The starting design is a 93-residue minibinder that settles into no convincing position on its target, a gamma-glutamylcyclotransferase from Spartinivicinus. Every structure and binding effect here is computed, not measured.

Target: MSVPRLQQRIGEANLVDIVKLTSYQLRFHKRGMDGSGKCDAYYTGNSTDFVWGTIYQLGASHKHQLDKIEGLGKGYLDKIVRVISPQGKKYDAVMYYAICIDGSLIPFDWYKMHVVYGARSAGLPSDYLQMIESVRTIKDANIYRTHQELLIYN

Starting binder: SEEEELRELIEELVEDIEELAEELEEDEDPQSESRAESATAIKAWLGSEAEYAESEDSLRELYEIGKELLEDLAEGDESDEEVLILAFPPPFN

Here is the predicted structure of the unmutated complex.
């Protein structure tokens, strides 16, 4: 998660830790309103599969607002997952997961930049970052949207 | 057109949210400041999504979401309950 992007959507959030979610793979197969692919943690059941992420602490009212913005019930649902930090600390956290998926979807280049920025800023392992950077993207025909989305990094 | 009407309605919501944010900023109470930050972020998100929406159906959905967000912001939930969210790089669409 890119901290600037999170702040843009709900304002205040407290970073707690970086964590690993086992038995899932990072996919860009969730259908977005703009027709592009968005992130999902896809359950595989293989204990060698994992997704790196970050834990944020939010008040219940901010979670409610985030639910509406994320389209809970309209493309995402939530559930509680157990995750583990590199130091072995365990958390039970709410995760959004996709219900409207399409394996043919491709993310916009600006969206992947948000994902890369968040992963790099969190200090995730370099080989995980290389995997994210290798994800194929398409250009957003709306060049103004690309510019506006990336303004938060300048 | 229906699209133009929806865009005007959404602009009114953006203005209403901005007014609420300004009112909350005048109050130095920490909960009011937190709500002001949320209102500012929601205003920016709503305006951006409306600008990029490509269909009447998307605009209609966005307008309904915006109304719910303004209502939630105006009521101000005083619950101290907290929740942990996993963000894998972004859960946001």
């Amino acid at each position: 998660m890119s901290v600037p992007r999170l702040q843009q959507r709900i304002g205040e959030a407290n970073l707690v830790d970086i964590v690993k979610l086992t038995s899932y793979q990072l996919r860009f197969h969730k259908r977005g309103m703009d027709g592009s692919g968005k992130c999902d943690a896809y359950y595989t059941g293989n204990s060698t599969d994992f997704v790196w992420g970050t834990i944020y602490q939010l008040g219940a009212s901010h979670k409610h607002q985030l639910d509406k913005i994320e389209g809970l019930g309209k493309g995402y649902l939530d559930k509680i997952v157990r995750v583990i930090s590199p130091q072995g600390k365990k958390y039970d956290a709410v995760m959004y997961y996709a219900i409207c998926i399409d394996g043919s979807l491709i993310p916009f280049d600006w969206y992947k930049m948000h994902v890369v920025y968040g992963a790099r800023s969190a200090g995730l392992p370099s080989d995980y970052l290389q995997m994210i950077e290798s994800v194929r993207t398409i250009k957003d025909a709306n060049i103004y949207r690309t510019h506006q989305e990336l303004l938060i990094y300048n | 057109s229906e699209e133009e009407e929806l865009r005007e309605l959404i602009e009114e919501l953006v203005e209403d949210i901005e007014e609420l944010a300004e009112e909350l900023e005048e109050d130095e109470d920490p909960q009011s400041e937190s709500r002001a930050e949320s209102a500012t972020a929601i205003k920016a998100w709503l305006g951006s999504e409306a600008e990029y929406a490509e269909s009447e159906d998307s605009l209609r959905e966005l307008y309904e979401i915006g109304k719910e967000l303004l209502e939630d912001l105006a009521e101000g939930d005083e619950s101290d309950e907290e929740v942990l969210i996993l963000a894998f790089p972004p859960p946001f669409n």

Each round mutates the incumbent, the best binder so far.

## Round 1

Problem: How would a binder carrying A41Q and L84I fare?

Solution: Likely on par with the start, which remains the incumbent. With glutamine in helix 2 and isoleucine in the strand, the binder still finds no reliable placement.

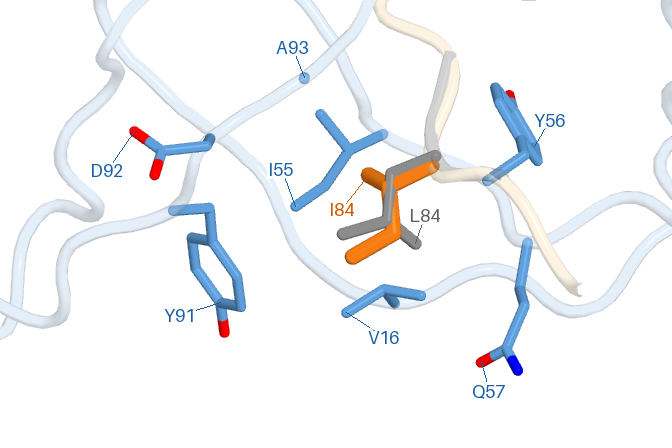
L84I near target Ile55 and Tyr91, with the old side chain gray, the new orange and target residues blue. Here and below, any dashes link polar atoms that lie close in one sampled model; only those that persist from model to model count as bonds in the text.

## Round 2

Problem: What binding outcome do E37R and L84K give?

Solution: Improved predicted binding, so both are kept. The binder now docks: its strand residue Lys84 lies against target Ile55, Tyr91 and Ala93, hydrogen-bonds to Gln57 and pairs backbones with Val94. Lysine's greasy stem and polar tip plausibly suit this mixed patch. Binder Arg37, in helix 2, makes no lasting contact, though neither mutation is tested alone.

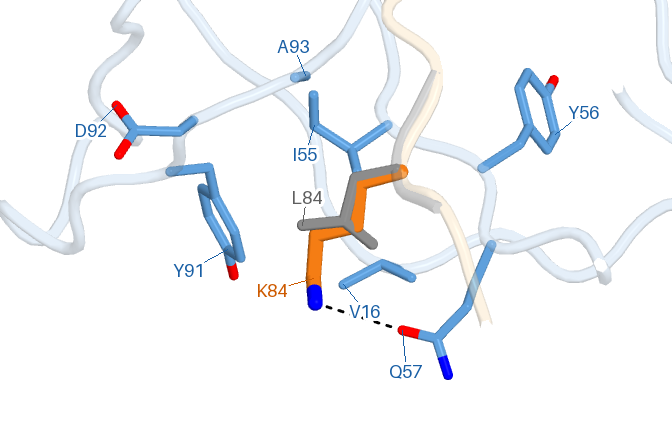
L84K beside target Ile55, Gln57, Tyr91 and Ala93.

## Round 3

Problem: Are L86I and P90N expected to enhance or reduce affinity?

Solution: Expected to enhance it; both carry forward. Binder Ile86 trades target Leu21 and Met95 for Val83 and Ala93, while binder Phe88 picks up Leu21 and Gly53. Isoleucine's branched shape generally favors strands, which may help. In the tail loop, Asn90 rests on target Met1, whereas proline only grazed Val115.

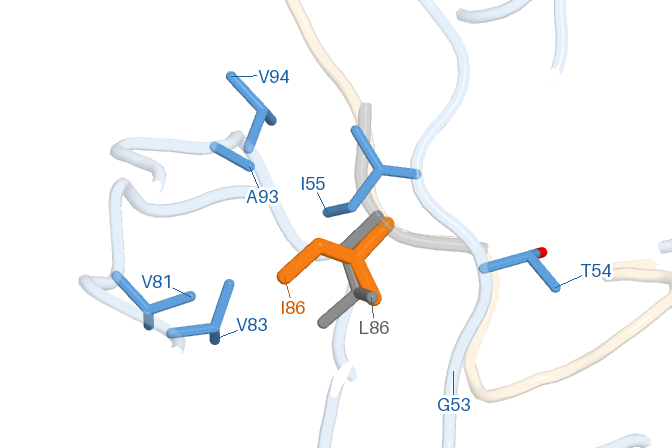
L86I among target Gly53, Ile55, Val83 and Ala93.

## Round 4

Problem: Were the binder to carry Y52W, how would it compare?

Solution: Likely level with the incumbent, which stays. The helix 2 ring shifts from target Arg145 to Tyr144, apparently an even exchange.

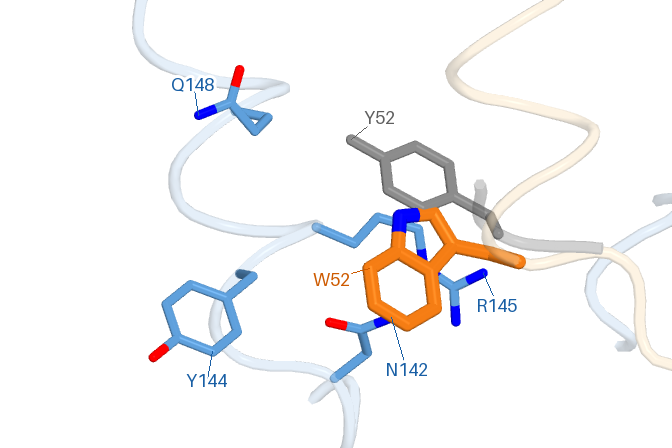
Y52W near target Tyr144 and Arg145.

## Round 5

Problem: How would you characterise binding with I17L and I42L?

Solution: Predicted to improve, and both stay. Position 17, in helix 1, remains off the interface, and Leu42 touches target Gln65 less than isoleucine did. Yet binder Ser34, Arg37 and Ser38 gain hydrogen bonds to target His62, Gly11 and Gln65, respectively. Helix-friendly leucine may help helix 2 settle.

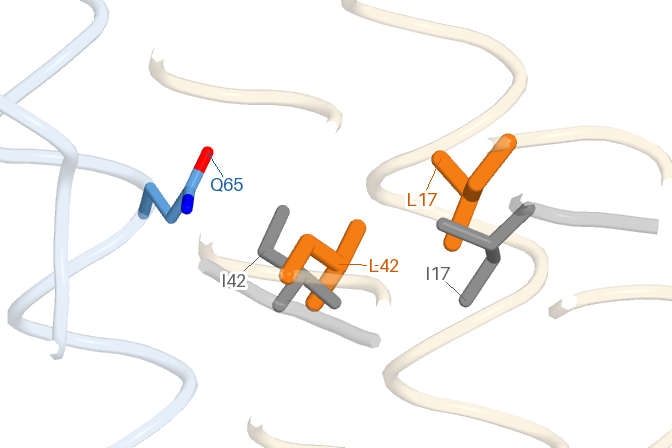
I42L and I17L, shown with target Gln65.

## Round 6

Problem: Should D80H and F92Y raise or lower affinity?

Solution: They are expected to lower it sharply and are dropped. Binder Asp80, in the loop before the strand, hydrogen-bonds to target Ala60 and Ser61; histidine lets go. In the tail, Tyr92 keeps most of phenylalanine's neighbors but loses target Tyr76 and a backbone bond to Tyr111. Either mutation could be responsible.

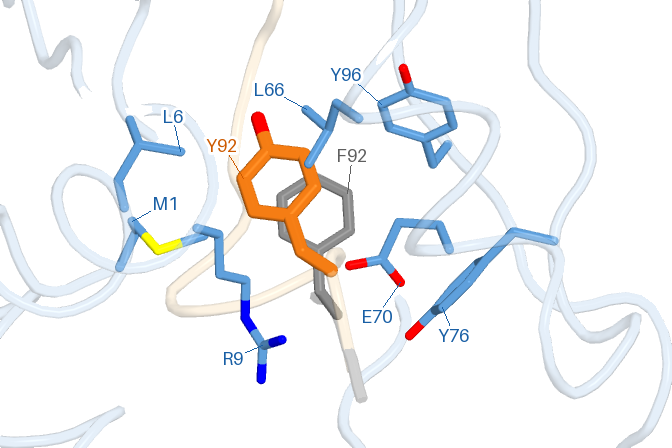
F92Y among target Met1, Leu66, Glu70, Tyr76 and Tyr96.

## Round 7

Problem: How would the binder fare with R37I?

Solution: Likely far worse than the incumbent, so arginine stays. Isoleucine still touches target Gly11, but its side chain cannot hydrogen-bond to that backbone as arginine's does. This target loop seems to prefer a long, polar partner.

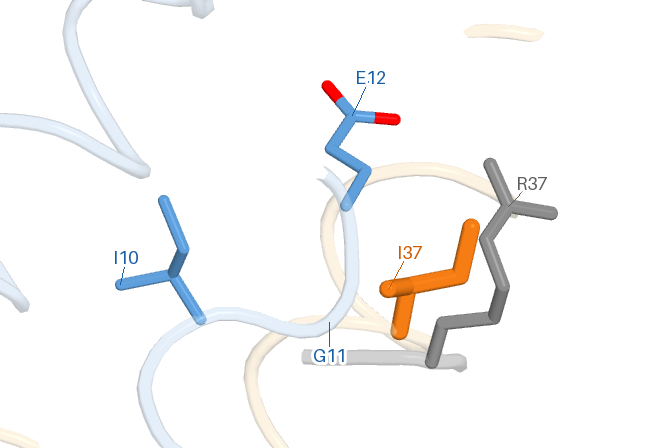
R37I beside target Ile10, Gly11 and Glu12.

## Round 8

Problem: What does I65Q do to binding?

Solution: It severely impairs predicted binding and is discarded. Binder Ile65, in helix 3, leans on target Lys68; with glutamine, no dependable pose remains. A hydrophobic side chain may be needed against the lysine's stem, or for the binder's own fold.

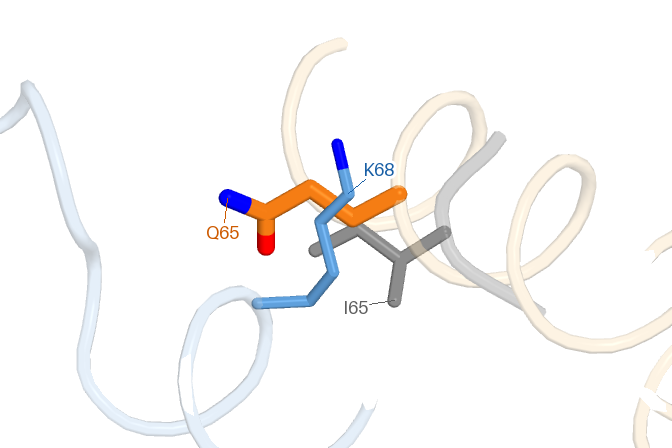
I65Q next to target Lys68.

## Round 9

Problem: Are L42D and A87H expected to strengthen or weaken binding?

Solution: Expected to weaken it greatly; neither is kept. Binder Leu42 brushes target Gln65 and Ala87 pairs backbones with Thr54, but the variant has no clear placement. Aspartate could unsettle helix 2, or histidine could crowd the strand.

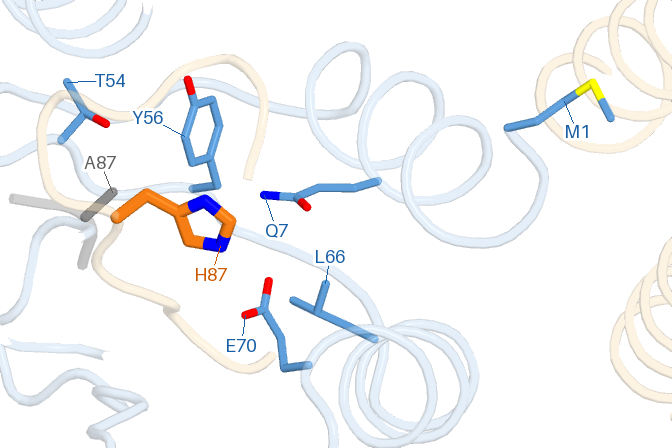
A87H near target Met1, Thr54 and Tyr56.

## Round 10

Problem: How would a binder with E81W and F92D compare?

Solution: Likely much worse, so the incumbent holds. Binder Glu81 pairs backbones with target Ala60, and Phe92 nestles among Met1, Leu66, Glu70, Tyr76 and Tyr96. The variant's docking is uncertain. Aspartate seems ill suited to that largely hydrophobic site with its acidic neighbor, though tryptophan may contribute.

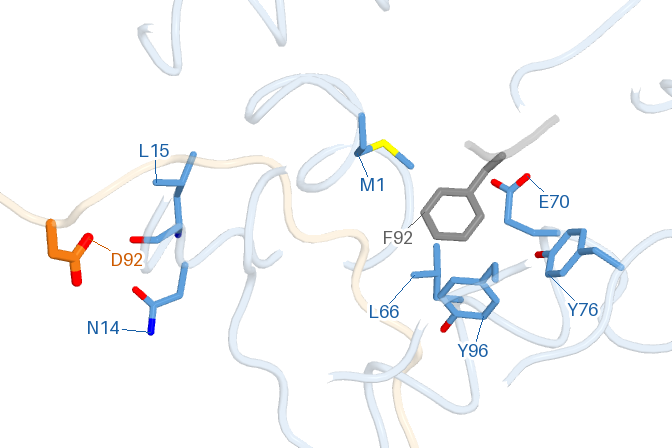
F92D, laid onto the earlier design's pose, near target Leu66, Glu70 and Tyr96.

## Round 11

Problem: What binding outcome follows from E51G and S79D?

Solution: Improved predicted binding; both are adopted. Gly51, in helix 2, gives up glutamate's hydrogen bond to target Tyr144, and loop position 79 stays out of contact. Binder Arg37 swaps its bond to target Gly11 for packing on Glu12, Tyr52 reaches Gln148, and Phe92 leaves Tyr76 and Tyr96. These mixed shifts do not clearly explain the gain.

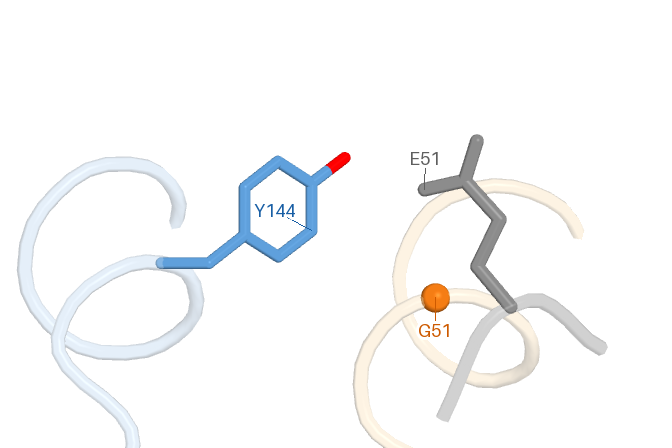
E51G beside target Tyr144.

## Round 12

Problem: Is S48T expected to enhance or reduce affinity?

Solution: Expected to enhance it, and it joins the incumbent. Serine and threonine alike only skim target Gln148 from helix 2, so the contacts offer no explanation.

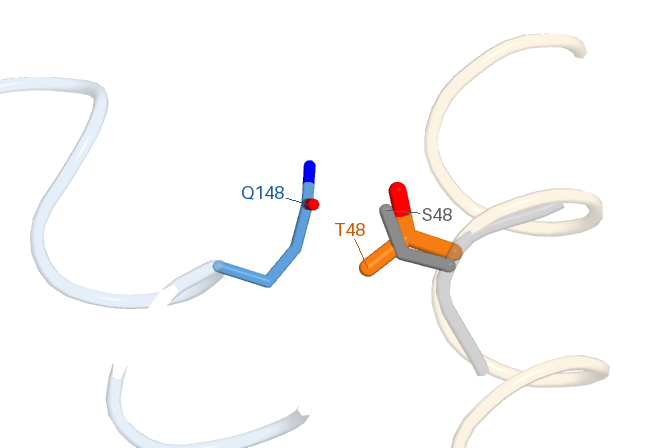
S48T near target Gln148.

## Round 13

Problem: Were the binder to carry E61A and K84E, how would it fare?

Solution: Likely worse; both are set aside. Ala61, in helix 3, forfeits the salt bridge to target Lys74. Binder Glu84 only brushes target Gln57, losing lysine's packing and hydrogen bonds, and binder Val83 leaves target Leu58 and Lys63. Both losses could matter.

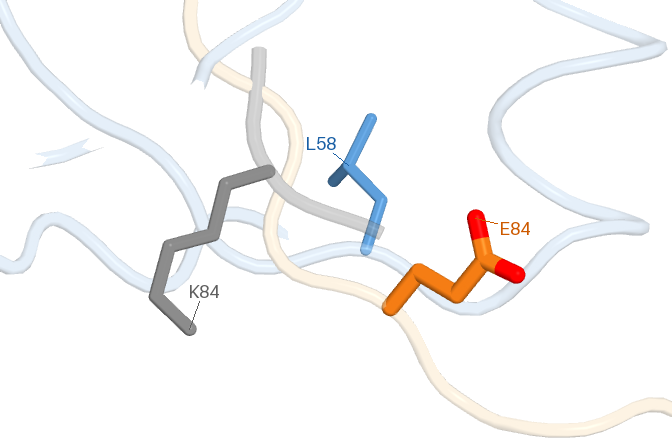
K84E with target Leu58, the old binder laid onto the new pose.

## Round 14

Problem: How would you characterise binding with A41Y and P89Y?

Solution: Predicted to be badly impaired, so neither stays. Binder Ala41 sits against target Ile10, while Pro89 touches Val115 and pairs backbones with Met1. With two tyrosines the pose becomes unreliable, perhaps because one or both sites lack room.

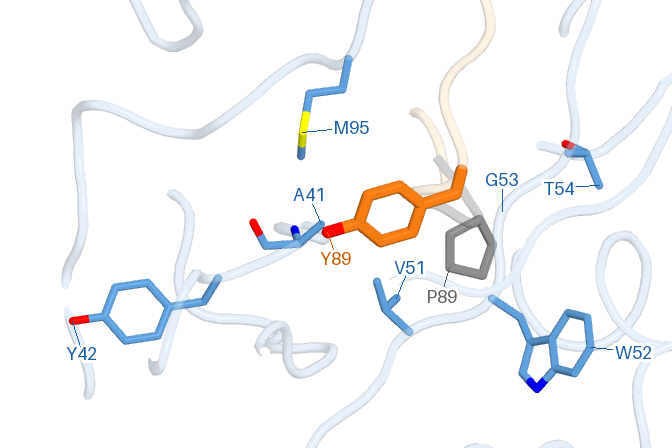
P89Y, laid onto the earlier design's pose, near target Val51, Trp52 and Gly53.

## Round 15

Problem: Should L42A and E61M raise or lower affinity?

Solution: They are expected to lower it, leaving the incumbent unchanged. Binder Met61 gains packing on target Met33 but, like alanine earlier, cannot bridge to Lys74. Ala42 makes only glancing contacts, and binder Ser34 loses its bonds to target Glu12 and His62. New contacts elsewhere apparently fail to compensate.

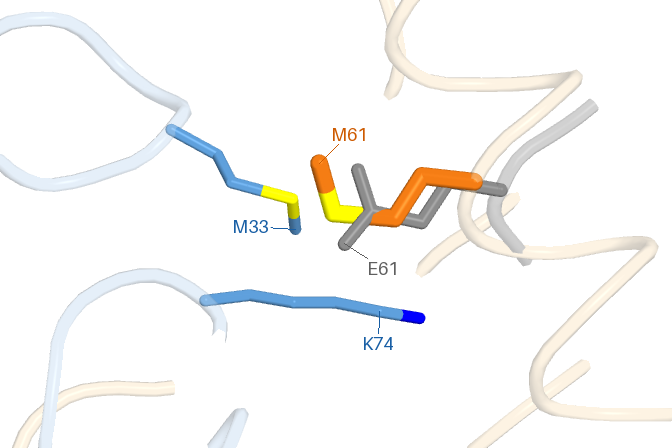
E61M near target Met33 and Lys74.

## Round 16

Problem: How would the binder fare with F88L and F92I?

Solution: Likely far worse, and both are rejected. Binder Phe88 contacts target Leu21, Ala41, Val51, Trp52, Gly53 and Met95; leucine keeps only Val51 and Met95, adding a backbone bond to Met1. Binder Ile92 loses target Arg5, Arg9 and the bond to Tyr111. Smaller side chains probably underfill these sites.

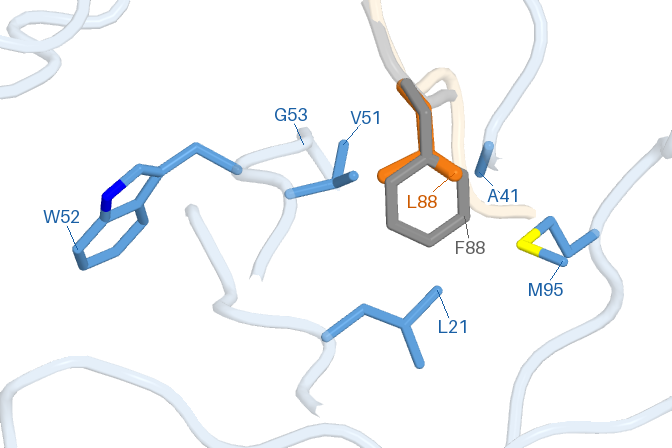
F88L among target Leu21, Val51, Trp52 and Met95.

## What the target wants

The best design, from round 12, carries I17L, E37R, I42L, S48T, E51G, S79D, L84K, L86I and P90N. It docks confidently and is predicted to bind far better than the start.

Final binder: SEEEELRELIEELVEDLEELAEELEEDEDPQSESRARSATALKAWLGTEAGYAESEDSLRELYEIGKELLEDLAEGDEDDEEVKIIAFPNPFN

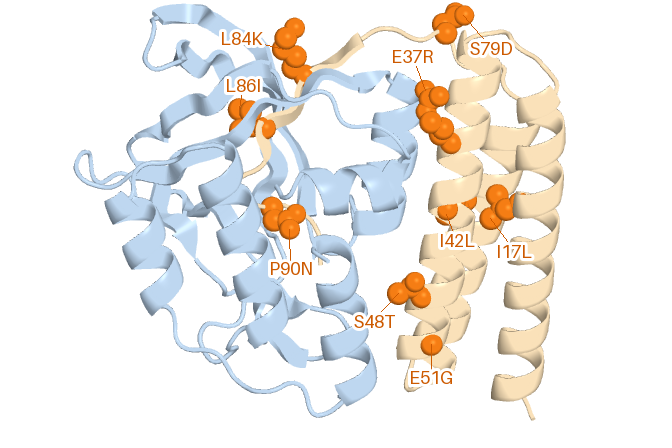
The final complex, with the target pale blue, the binder pale orange and side chains changed from the start as orange spheres.

The predictions favor a binder strand that pairs backbones with target Thr54, Tyr56, Leu58 and Val94, with long, positive Lys84 and branched, hydrophobic Ile86. Binder Asp80 hydrogen-bonds to target Ser61 just before it, and the rings of Phe88 and Phe92 anchor the tail.

On the helices, they favor binder Arg37 bridging to target Glu12, Glu61 bridging to Lys74, and hydrophobic Ile65 against Lys68. Leucine suits binder position 42, and either tyrosine or tryptophan serves at 52.

They argue against isoleucine at binder position 37 and glutamine at 65. Less certainly, since these mutations come in pairs, they discourage added bulk at 41, 87 and 89, removing the acid at 61 or 80, reversing the charge at 84, and replacing either tail phenylalanine.